How do you grip a surface where acidic side chains sit right beside greasy ones? A binder has to cover the hydrophobic groups without leaving the charges stranded away from water. That is the problem at our site on 7,8-dihydroneopterin aldolase from Sphingobacteriaceae.

Here is the target: MSVIKRKIALEEVKFNAPIGFFEEERILKNNFLFSAYVSYTLHHQQDTDNLDHTVDYSKLYDIAKNHFSKEAKLLEHVAHGILDDILAAYPFLAYINIQIKKLNPPIQAEIKNSLVELTYQAEHV

And here is our starting minibinder, 64 residues long: SNERYRKYVELMAFAEAILKNLPDFAEEDLREAEGEGDREAIIAEYADKLPRILAVQRRRLAAI

The predicted pose of the binder on its target:
């Protein structure tokens, strides 16, 4: 019996948000690039055009937007909240990967971004 | 002593990085502004942010 692994993603969505460890950062706000990659398996296909078996990337965006609209100190906290809400919306997902880049981190160096990444794996195969 | 000096240097470096980002972010926003009203709102926003950021930095440095 063959299976197909399907991946659906949003890549590098820009958010300007009051997220940062220091109070100055929450006043100024920081710029972030958000990416989410989700995966699940399909059995040898019957109907690939079935809305009940897909992920709406507009919903992924809305989940992320909701979390980026709130003040937070740790970017990891934001990432965990997004992960939890994606999984709650799509409990059939086998894999979720979230990447958040913080642009122009406040460090005296030429640094394009810092990165926080979370990976969720539903079942060990 | 040496620990206080090291903390001072770190906070000054952070303060400089934030103060550099403030005008850079303002410039980016103004570049995307649509019309005179939008530009005025952006300027007012950053004019409000600047003294608030400076106040936080002043308190932080005073606490060393």
């Amino acid at each position: 019996m063959s299976v197909i692994k399907r991946k659906i993603a949003l890549e590098e969505v820009k958010f300007n948000a009051p997220i940062g460890f220091f109070e100055e950062e929450r006043i100024l706000k920081n710029n972030f690039l958000f990416s989410a990659y989700v995966s699940y398996t399909l059995h040898h296909q019957q109907d690939t055009d079935n809305l009940d078996h897909t992920v709406d990337y507009s919903k992924l965006y809305d989940i992320a937007k909701n979390h980026f609209s709130k003040e937070a100190k740790l970017l990891e906290h934001v990432a965990h909240g997004i992960l939890d809400d994606i999984l709650a919306a799509y409990p059939f997902l086998a894999y979720i990967n979230i990447q958040i880049k913080k642009l122009n981190p406040p460090i005296q160096a030429e640094i394009k971004n810092s990165l926080v990444e979370l990976t969720y794996q539903a079942e060990h195969v | 002593s040496n620990e206080r000096y090291r903390k001072y240097v770190e906070l000054m470096a952070f303060a400089e990085a934030i103060l550099k980002n403030l005008p850079d972010f303002a410039e980016e926003d103004l570049r995307e502004a649509e019309g005179e009203g939008d530009r005025e709102a952006i300027i007012a926003e950053y004019a409000d942010k600047l003294p608030r950021i400076l106040a936080v930095q002043r308190r932080r440095l005073a606490a060393i």

Every structure and binding change here is computed rather than measured. Each mutant is built on the best binder so far, the working design, and compared with it. Swaps are always in the binder.

## Mutant 1

Changing glutamate 16 to arginine, alanine 26 to phenylalanine and arginine 52 to glutamine impairs predicted binding. Position 16 trades its hydrogen bond with target Gln108 for simple contact, and binder Ala13 loses touch with that residue. Gln52 still meets target Ile27, while position 26 stays off the interface. We can't single out a culprit.

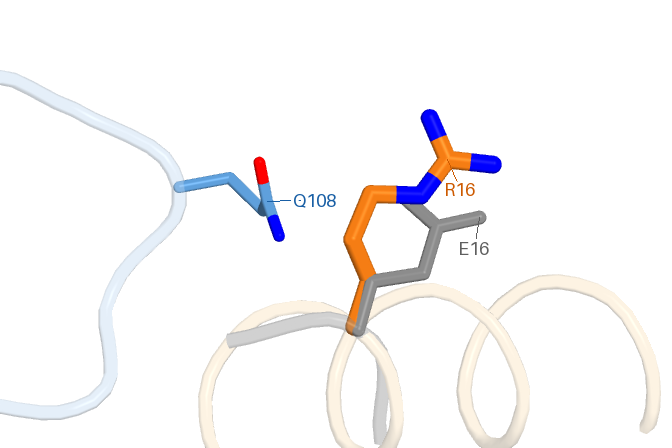
Glutamate 16 to arginine near target Gln108, with the old side chain gray, the new orange and the target blue. Dashes in these pictures mark polar contacts in a single prediction; only those that persist from model to model count as bonds in the text.

## Mutant 2

For isoleucine 53 to leucine, the binding outlook is likely very negative. Ile53, on the second helix, nestles against target Glu24, Ile27 and Leu28; with leucine, no reliable complex emerges. Only the branching differs, which suggests that shape matters here.

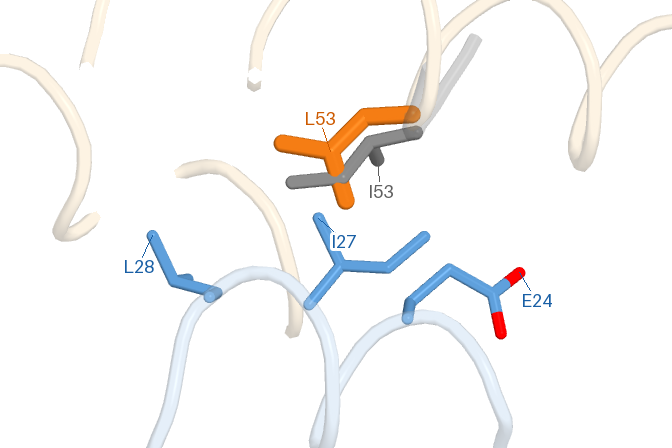
Isoleucine 53 to leucine beside target Glu24, Ile27 and Leu28.

## Mutant 3

With leucine 22 to methionine, phenylalanine 25 to glutamine, glycine 37 to arginine and glutamine 57 to leucine, the mutant is predicted to bind about like the working design. Met22 and Gln25 still cover target Leu28, and Gln25 trades contact with target Asn104 for a hydrogen bond to the target's Lys29 backbone. Elsewhere, some contact with target Pro106 and Ile107 goes. Gains and losses may cancel, and we keep nothing.

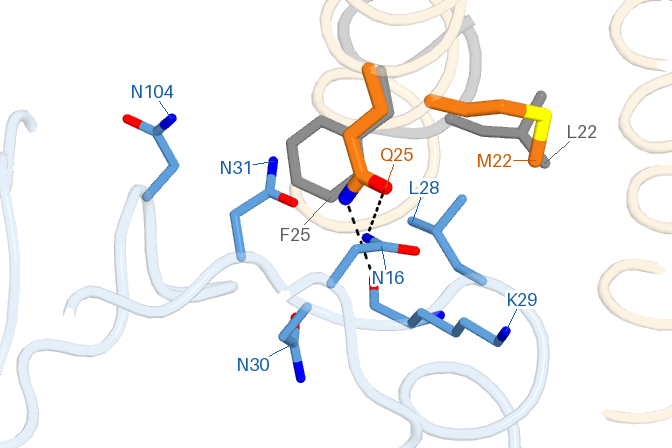
Phenylalanine 25 to glutamine and leucine 22 to methionine near target Leu28, Lys29 and Asn104.

## Mutant 4

With arginine 60 to lysine, modelled association is favored over the working design. The salt bridge to target Glu24 survives, and the side chain now leans on that glutamate instead of target Phe22. Perhaps the slimmer lysine fits better in this setting. We keep it.

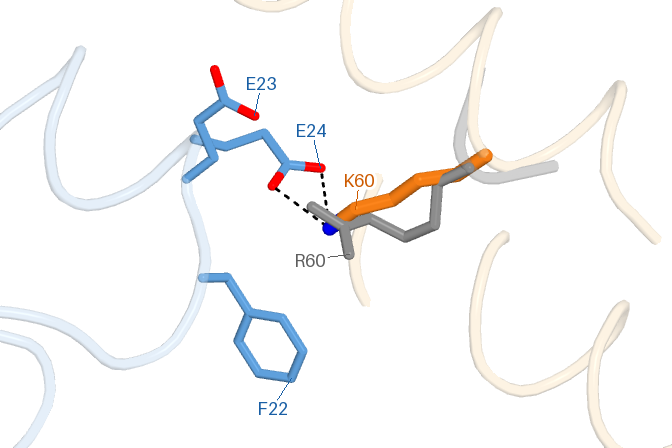
Arginine 60 to lysine beside target Phe22, Glu23 and Glu24.

## Mutant 5

Take alanine 17 to glutamate, isoleucine 53 to leucine, arginine 59 to methionine and lysine 60 to leucine: this mutant is expected to bind far less strongly. It finds no convincing placement. The charges that paired positions 59 and 60 with target Glu23 and Glu24 are gone, though Leu53 alone might explain the result.

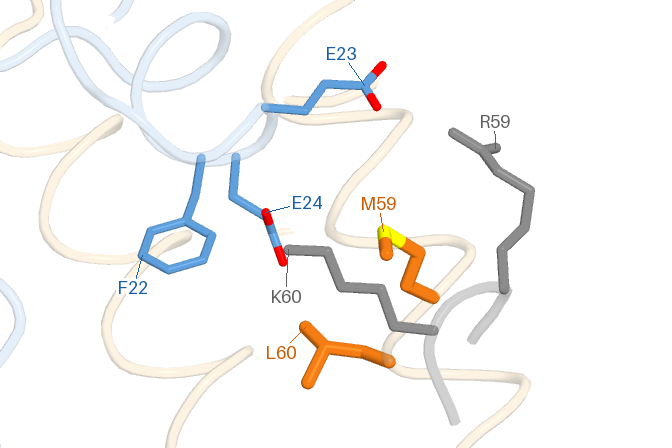
Arginine 59 to methionine and lysine 60 to leucine, overlaid on the earlier complex near target Glu23 and Glu24.

## Mutant 6

With phenylalanine 14 to valine, alanine 17 to tyrosine and valine 56 to histidine, computed binding is far weaker. The binder's position becomes uncertain. Its Phe14 and Ala17 both rested on target Pro106, so shrinking one and enlarging the other plausibly spoils that fit.

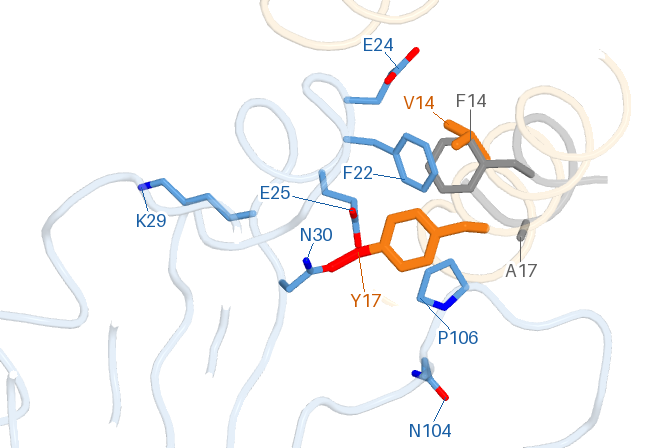
Alanine 17 to tyrosine and phenylalanine 14 to valine near target Phe22, Glu24 and Pro106.

## Mutant 7

Swapping alanine 17 to leucine, glutamate 28 to aspartate, arginine 52 to leucine and isoleucine 53 to glycine severely impairs predicted binding. There is no dependable complex to inspect. Glycine removes the side chain covering target Ile27 and Leu28 and may loosen the helix, but the other swaps could contribute.

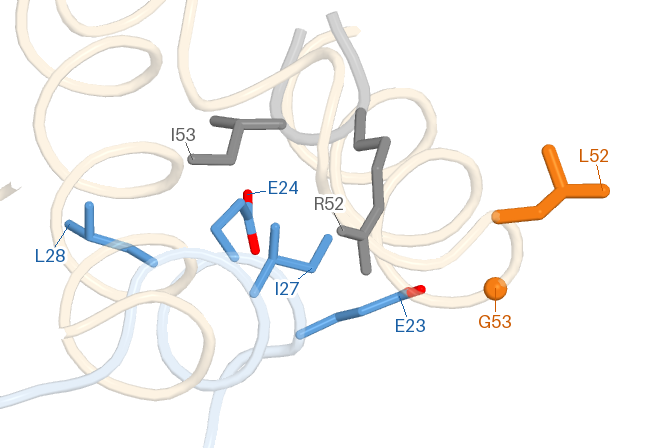
Isoleucine 53 to glycine and arginine 52 to leucine, overlaid on the earlier complex near target Ile27 and Leu28.

## Mutant 8

For phenylalanine 14 to tyrosine, leucine 22 to aspartate, phenylalanine 25 to tryptophan and lysine 49 to glutamate, the predicted outlook is strongly negative. No clear docking emerges. Binder Leu22, Phe25 and Lys49 surrounded target Leu28, and carboxylates probably make poor neighbors for that hydrocarbon.

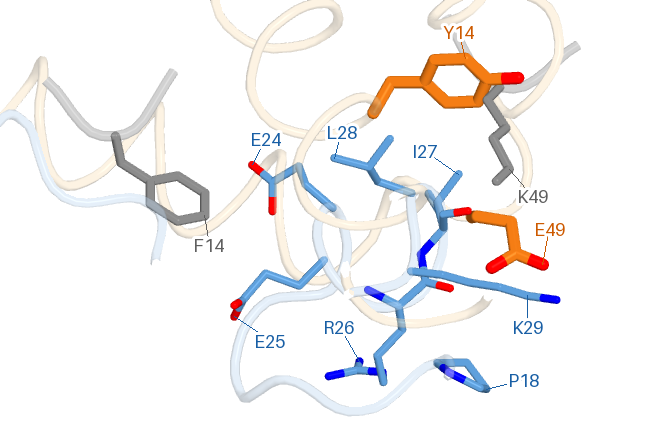
Phenylalanine 14 to tyrosine and lysine 49 to glutamate, overlaid on the earlier complex near target Glu24, Ile27 and Leu28.

## Mutant 9

With phenylalanine 25 to tyrosine, valine 56 to serine, glutamine 57 to leucine and lysine 60 to arginine, the mutant is predicted to bind better. Where valine merely touched target Glu23 and Glu24, Ser56 hydrogen-bonds to both, and the Leu57 backbone also bonds to that Glu24. Arg60 regains target Phe22, while Tyr25 keeps target Leu28 but leaves Asn104.

Giving the acids polar partners is an appealing explanation, although no swap is isolated. We carry all four forward, including the return to arginine.

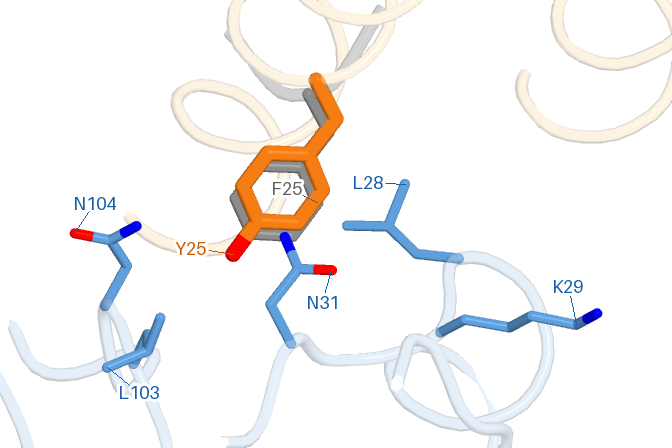
Phenylalanine 25 to tyrosine near target Leu28 and Asn104.

## Mutant 10

With glutamate 16 to asparagine, glutamate 28 to arginine, lysine 49 to arginine and arginine 59 to glutamate, modelled association is heavily disfavored. Asn16 only grazes target Gln108, and position 59 loses its salt bridge to target Glu23. Arg49 adds a hydrogen bond to the target's Ile27 backbone but approaches target Lys29, where repulsion may cost it.

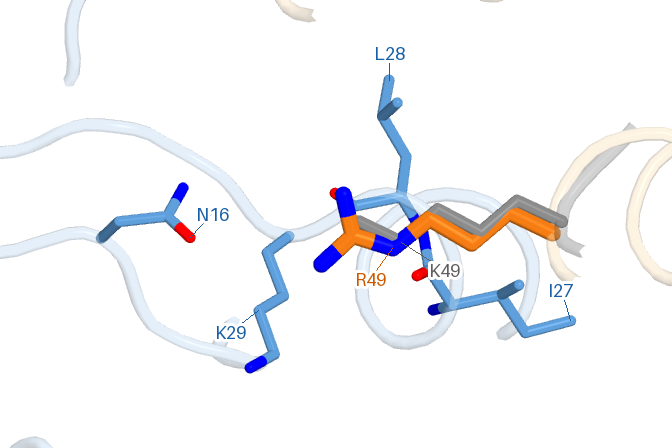
Lysine 49 to arginine beside target Ile27, Leu28 and Lys29.

## Mutant 11

Take alanine 13 to leucine, lysine 49 to histidine, arginine 52 to valine and leucine 57 to lysine: expected binding is far weaker. The complex is unresolved. The binder's long Lys49 and Arg52 lay against target Ile27, and shorter replacements may not reach.

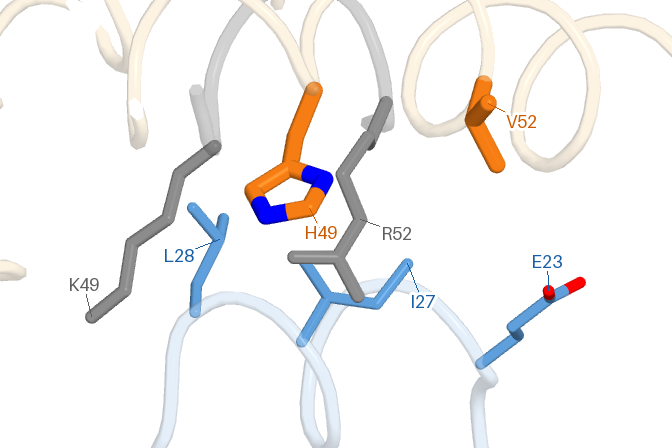
Lysine 49 to histidine and arginine 52 to valine near target Ile27 and Leu28.

## Mutant 12

With glutamate 16 to arginine, tyrosine 25 to asparagine and alanine 41 to glycine, the computed hold on the target is much weaker. No trustworthy arrangement appears. Losing the ring over target Leu28 could matter, as could a flexible glycine in the second helix.

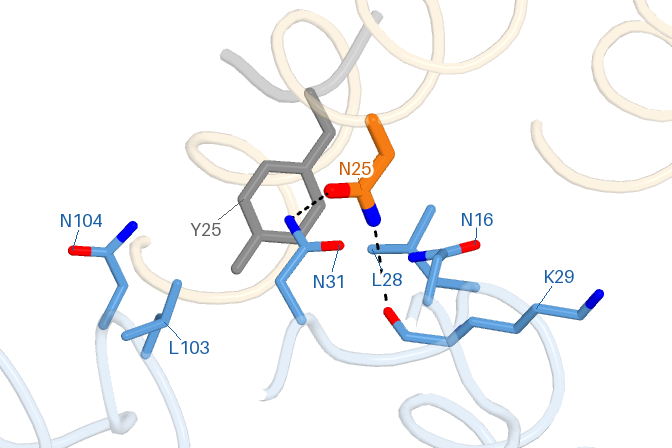
Tyrosine 25 to asparagine near target Leu28 and Asn104.

## Mutant 13

Swapping isoleucine 18 to valine, tyrosine 25 to phenylalanine and arginine 60 to leucine sharply impairs predicted binding. The binder can't be reliably placed. Earlier designs accommodated Phe25, so suspicion falls on trimming Ile18 and removing Arg60's salt bridge, both at target Glu24.

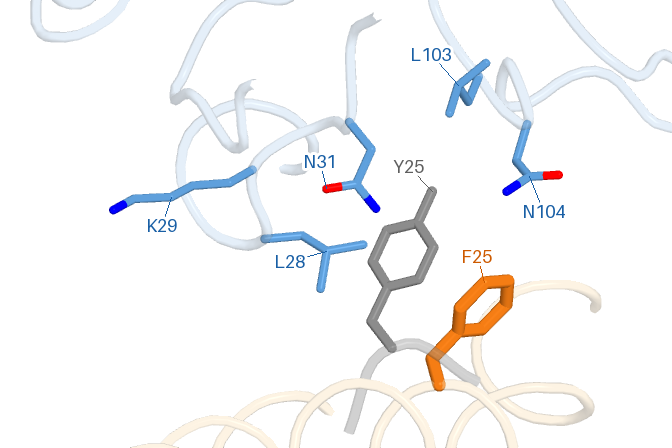
Tyrosine 25 to phenylalanine, overlaid on the earlier complex near target Leu28 and Asn104.

## Mutant 14

For asparagine 21 to histidine, leucine 22 to tryptophan, isoleucine 53 to methionine and serine 56 to arginine, the modelled outlook is very negative. No definite binding mode remains. Asn21 hydrogen-bonded to the target's Asn104 backbone, and Ser56 to target Glu23 and Glu24; bulkier replacements may crowd those spots.

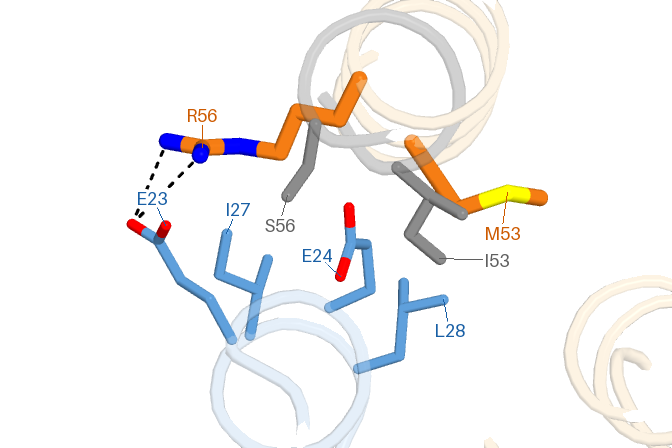
Serine 56 to arginine and isoleucine 53 to methionine near target Glu23, Glu24, Ile27 and Leu28.

## Mutant 15

With leucine 22 to phenylalanine, the mutant is predicted to bind much like the working design. Either side chain rests against target Leu28, suggesting some freedom among hydrophobic residues. Leucine stays.

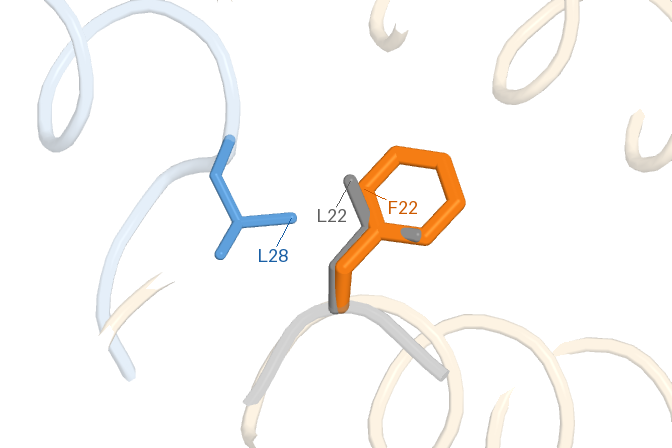
Leucine 22 to phenylalanine beside target Leu28.

## Mutant 16

With phenylalanine 14 to histidine, alanine 17 to serine and serine 56 to isoleucine, computed association is strongly disfavored. His14 gains a hydrogen bond to target Glu24 but releases target Glu25 and Pro106, and Ser17 loses target Ile107. The hydrogen bonds from positions 56 and 57 also vanish. We seem to have put polarity over the greasy loop and grease over the acids.

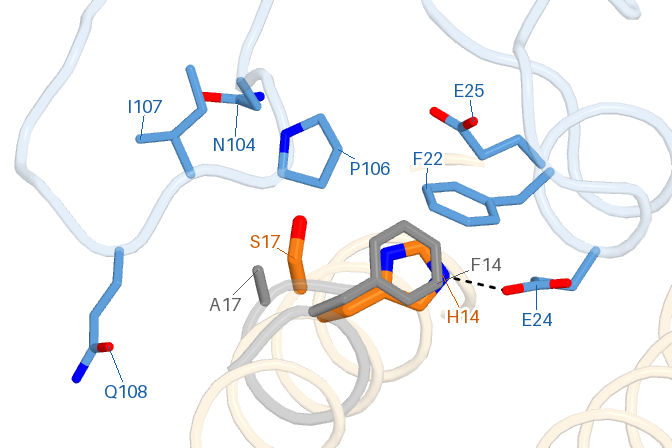
Phenylalanine 14 to histidine and alanine 17 to serine near target Glu24, Pro106 and Ile107.

## Mutant 17

Take phenylalanine 14 to glycine, isoleucine 18 to methionine and tyrosine 25 to phenylalanine: this mutant is expected to bind far less strongly. It yields no credible complex. Phe14 spanned target Phe22, Glu24, Glu25 and Pro106, so glycine probably leaves a sizable hole.

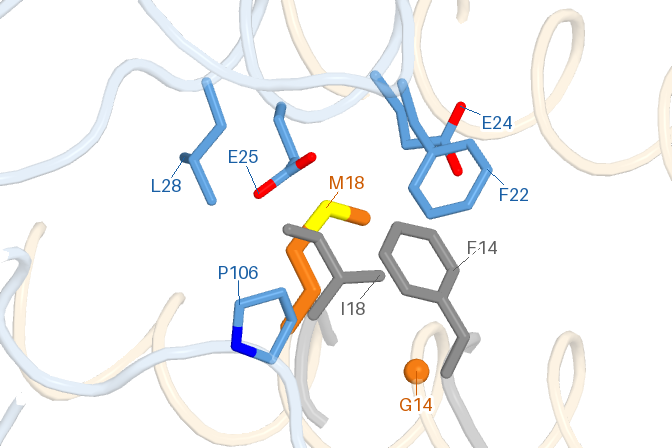
Isoleucine 18 to methionine and phenylalanine 14 to glycine near target Phe22, Glu24 and Pro106.

## Mutant 18

With arginine 59 to lysine, modelled binding is about as strong as before. The salt bridge to target Glu23 disappears, so it apparently contributes little. Arginine stays.

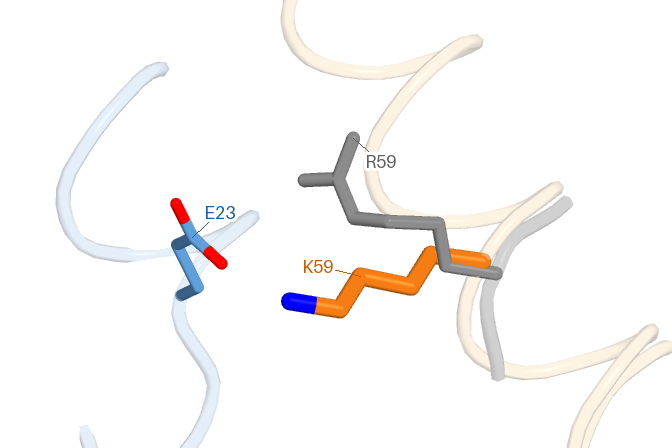
Arginine 59 to lysine near target Glu23.

## Mutant 19

Swapping glutamate 16 to arginine, glutamate 32 to asparagine and isoleucine 43 to arginine boosts predicted binding. Arg16 lies against target Gln108 instead of hydrogen-bonding to it, and positions 32 and 43 make no lasting target contact before or after. The contacts don't explain the gain, and Arg16 also appears in two losing mutants. We keep all three swaps.

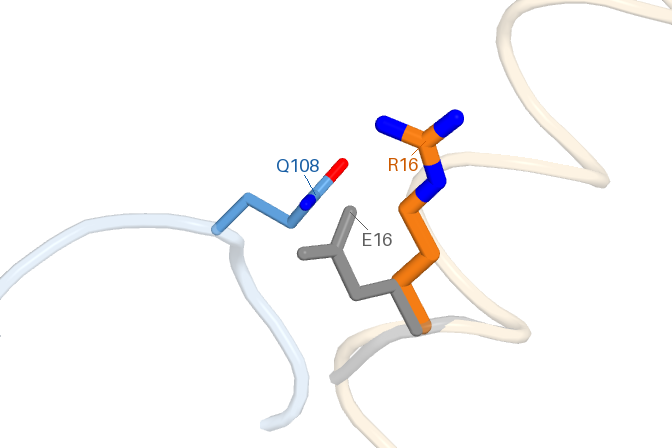
Glutamate 16 to arginine beside target Gln108.

## What the target asks for

Mutant 19 is our best design, predicted to bind far better than the start. It carries Arg16, Tyr25, Asn32, Arg43, Ser56 and Leu57, with position 60 back at arginine.

Here is its sequence: SNERYRKYVELMAFARAILKNLPDYAEEDLRNAEGEGDREAIRAEYADKLPRILASLRRRLAAI

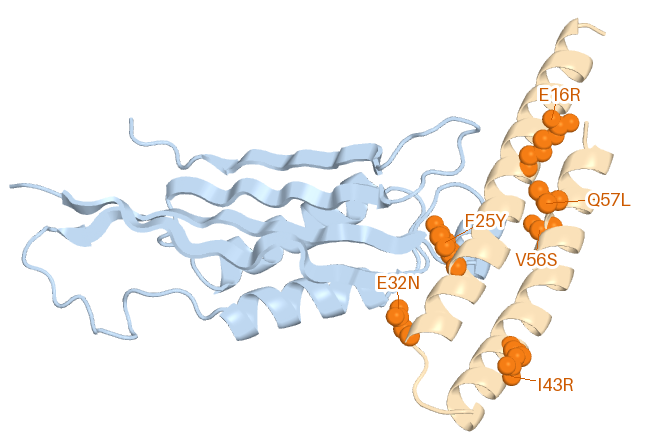
The final complex, with the target pale blue, the binder pale orange and side chains that differ from the start as orange spheres.

On the binder's first helix, the predictions favor phenylalanine at 14 and a small alanine at 17 against target Pro106. They favor covering target Leu28 with Ile18, a hydrophobic residue at 22 and an aromatic ring at 25. On the second helix, they favor isoleucine at 53, with long Lys49 and Arg52 along target Ile27. Around target Glu24, they favor Ser56 together with Leu57, and a positive charge at 60.

They argue against reshaping Ile53 and, less certainly because those swaps come in groups, against shrinking Phe14, crowding 17 or 56, removing the charge at 60, or placing acids around target Leu28.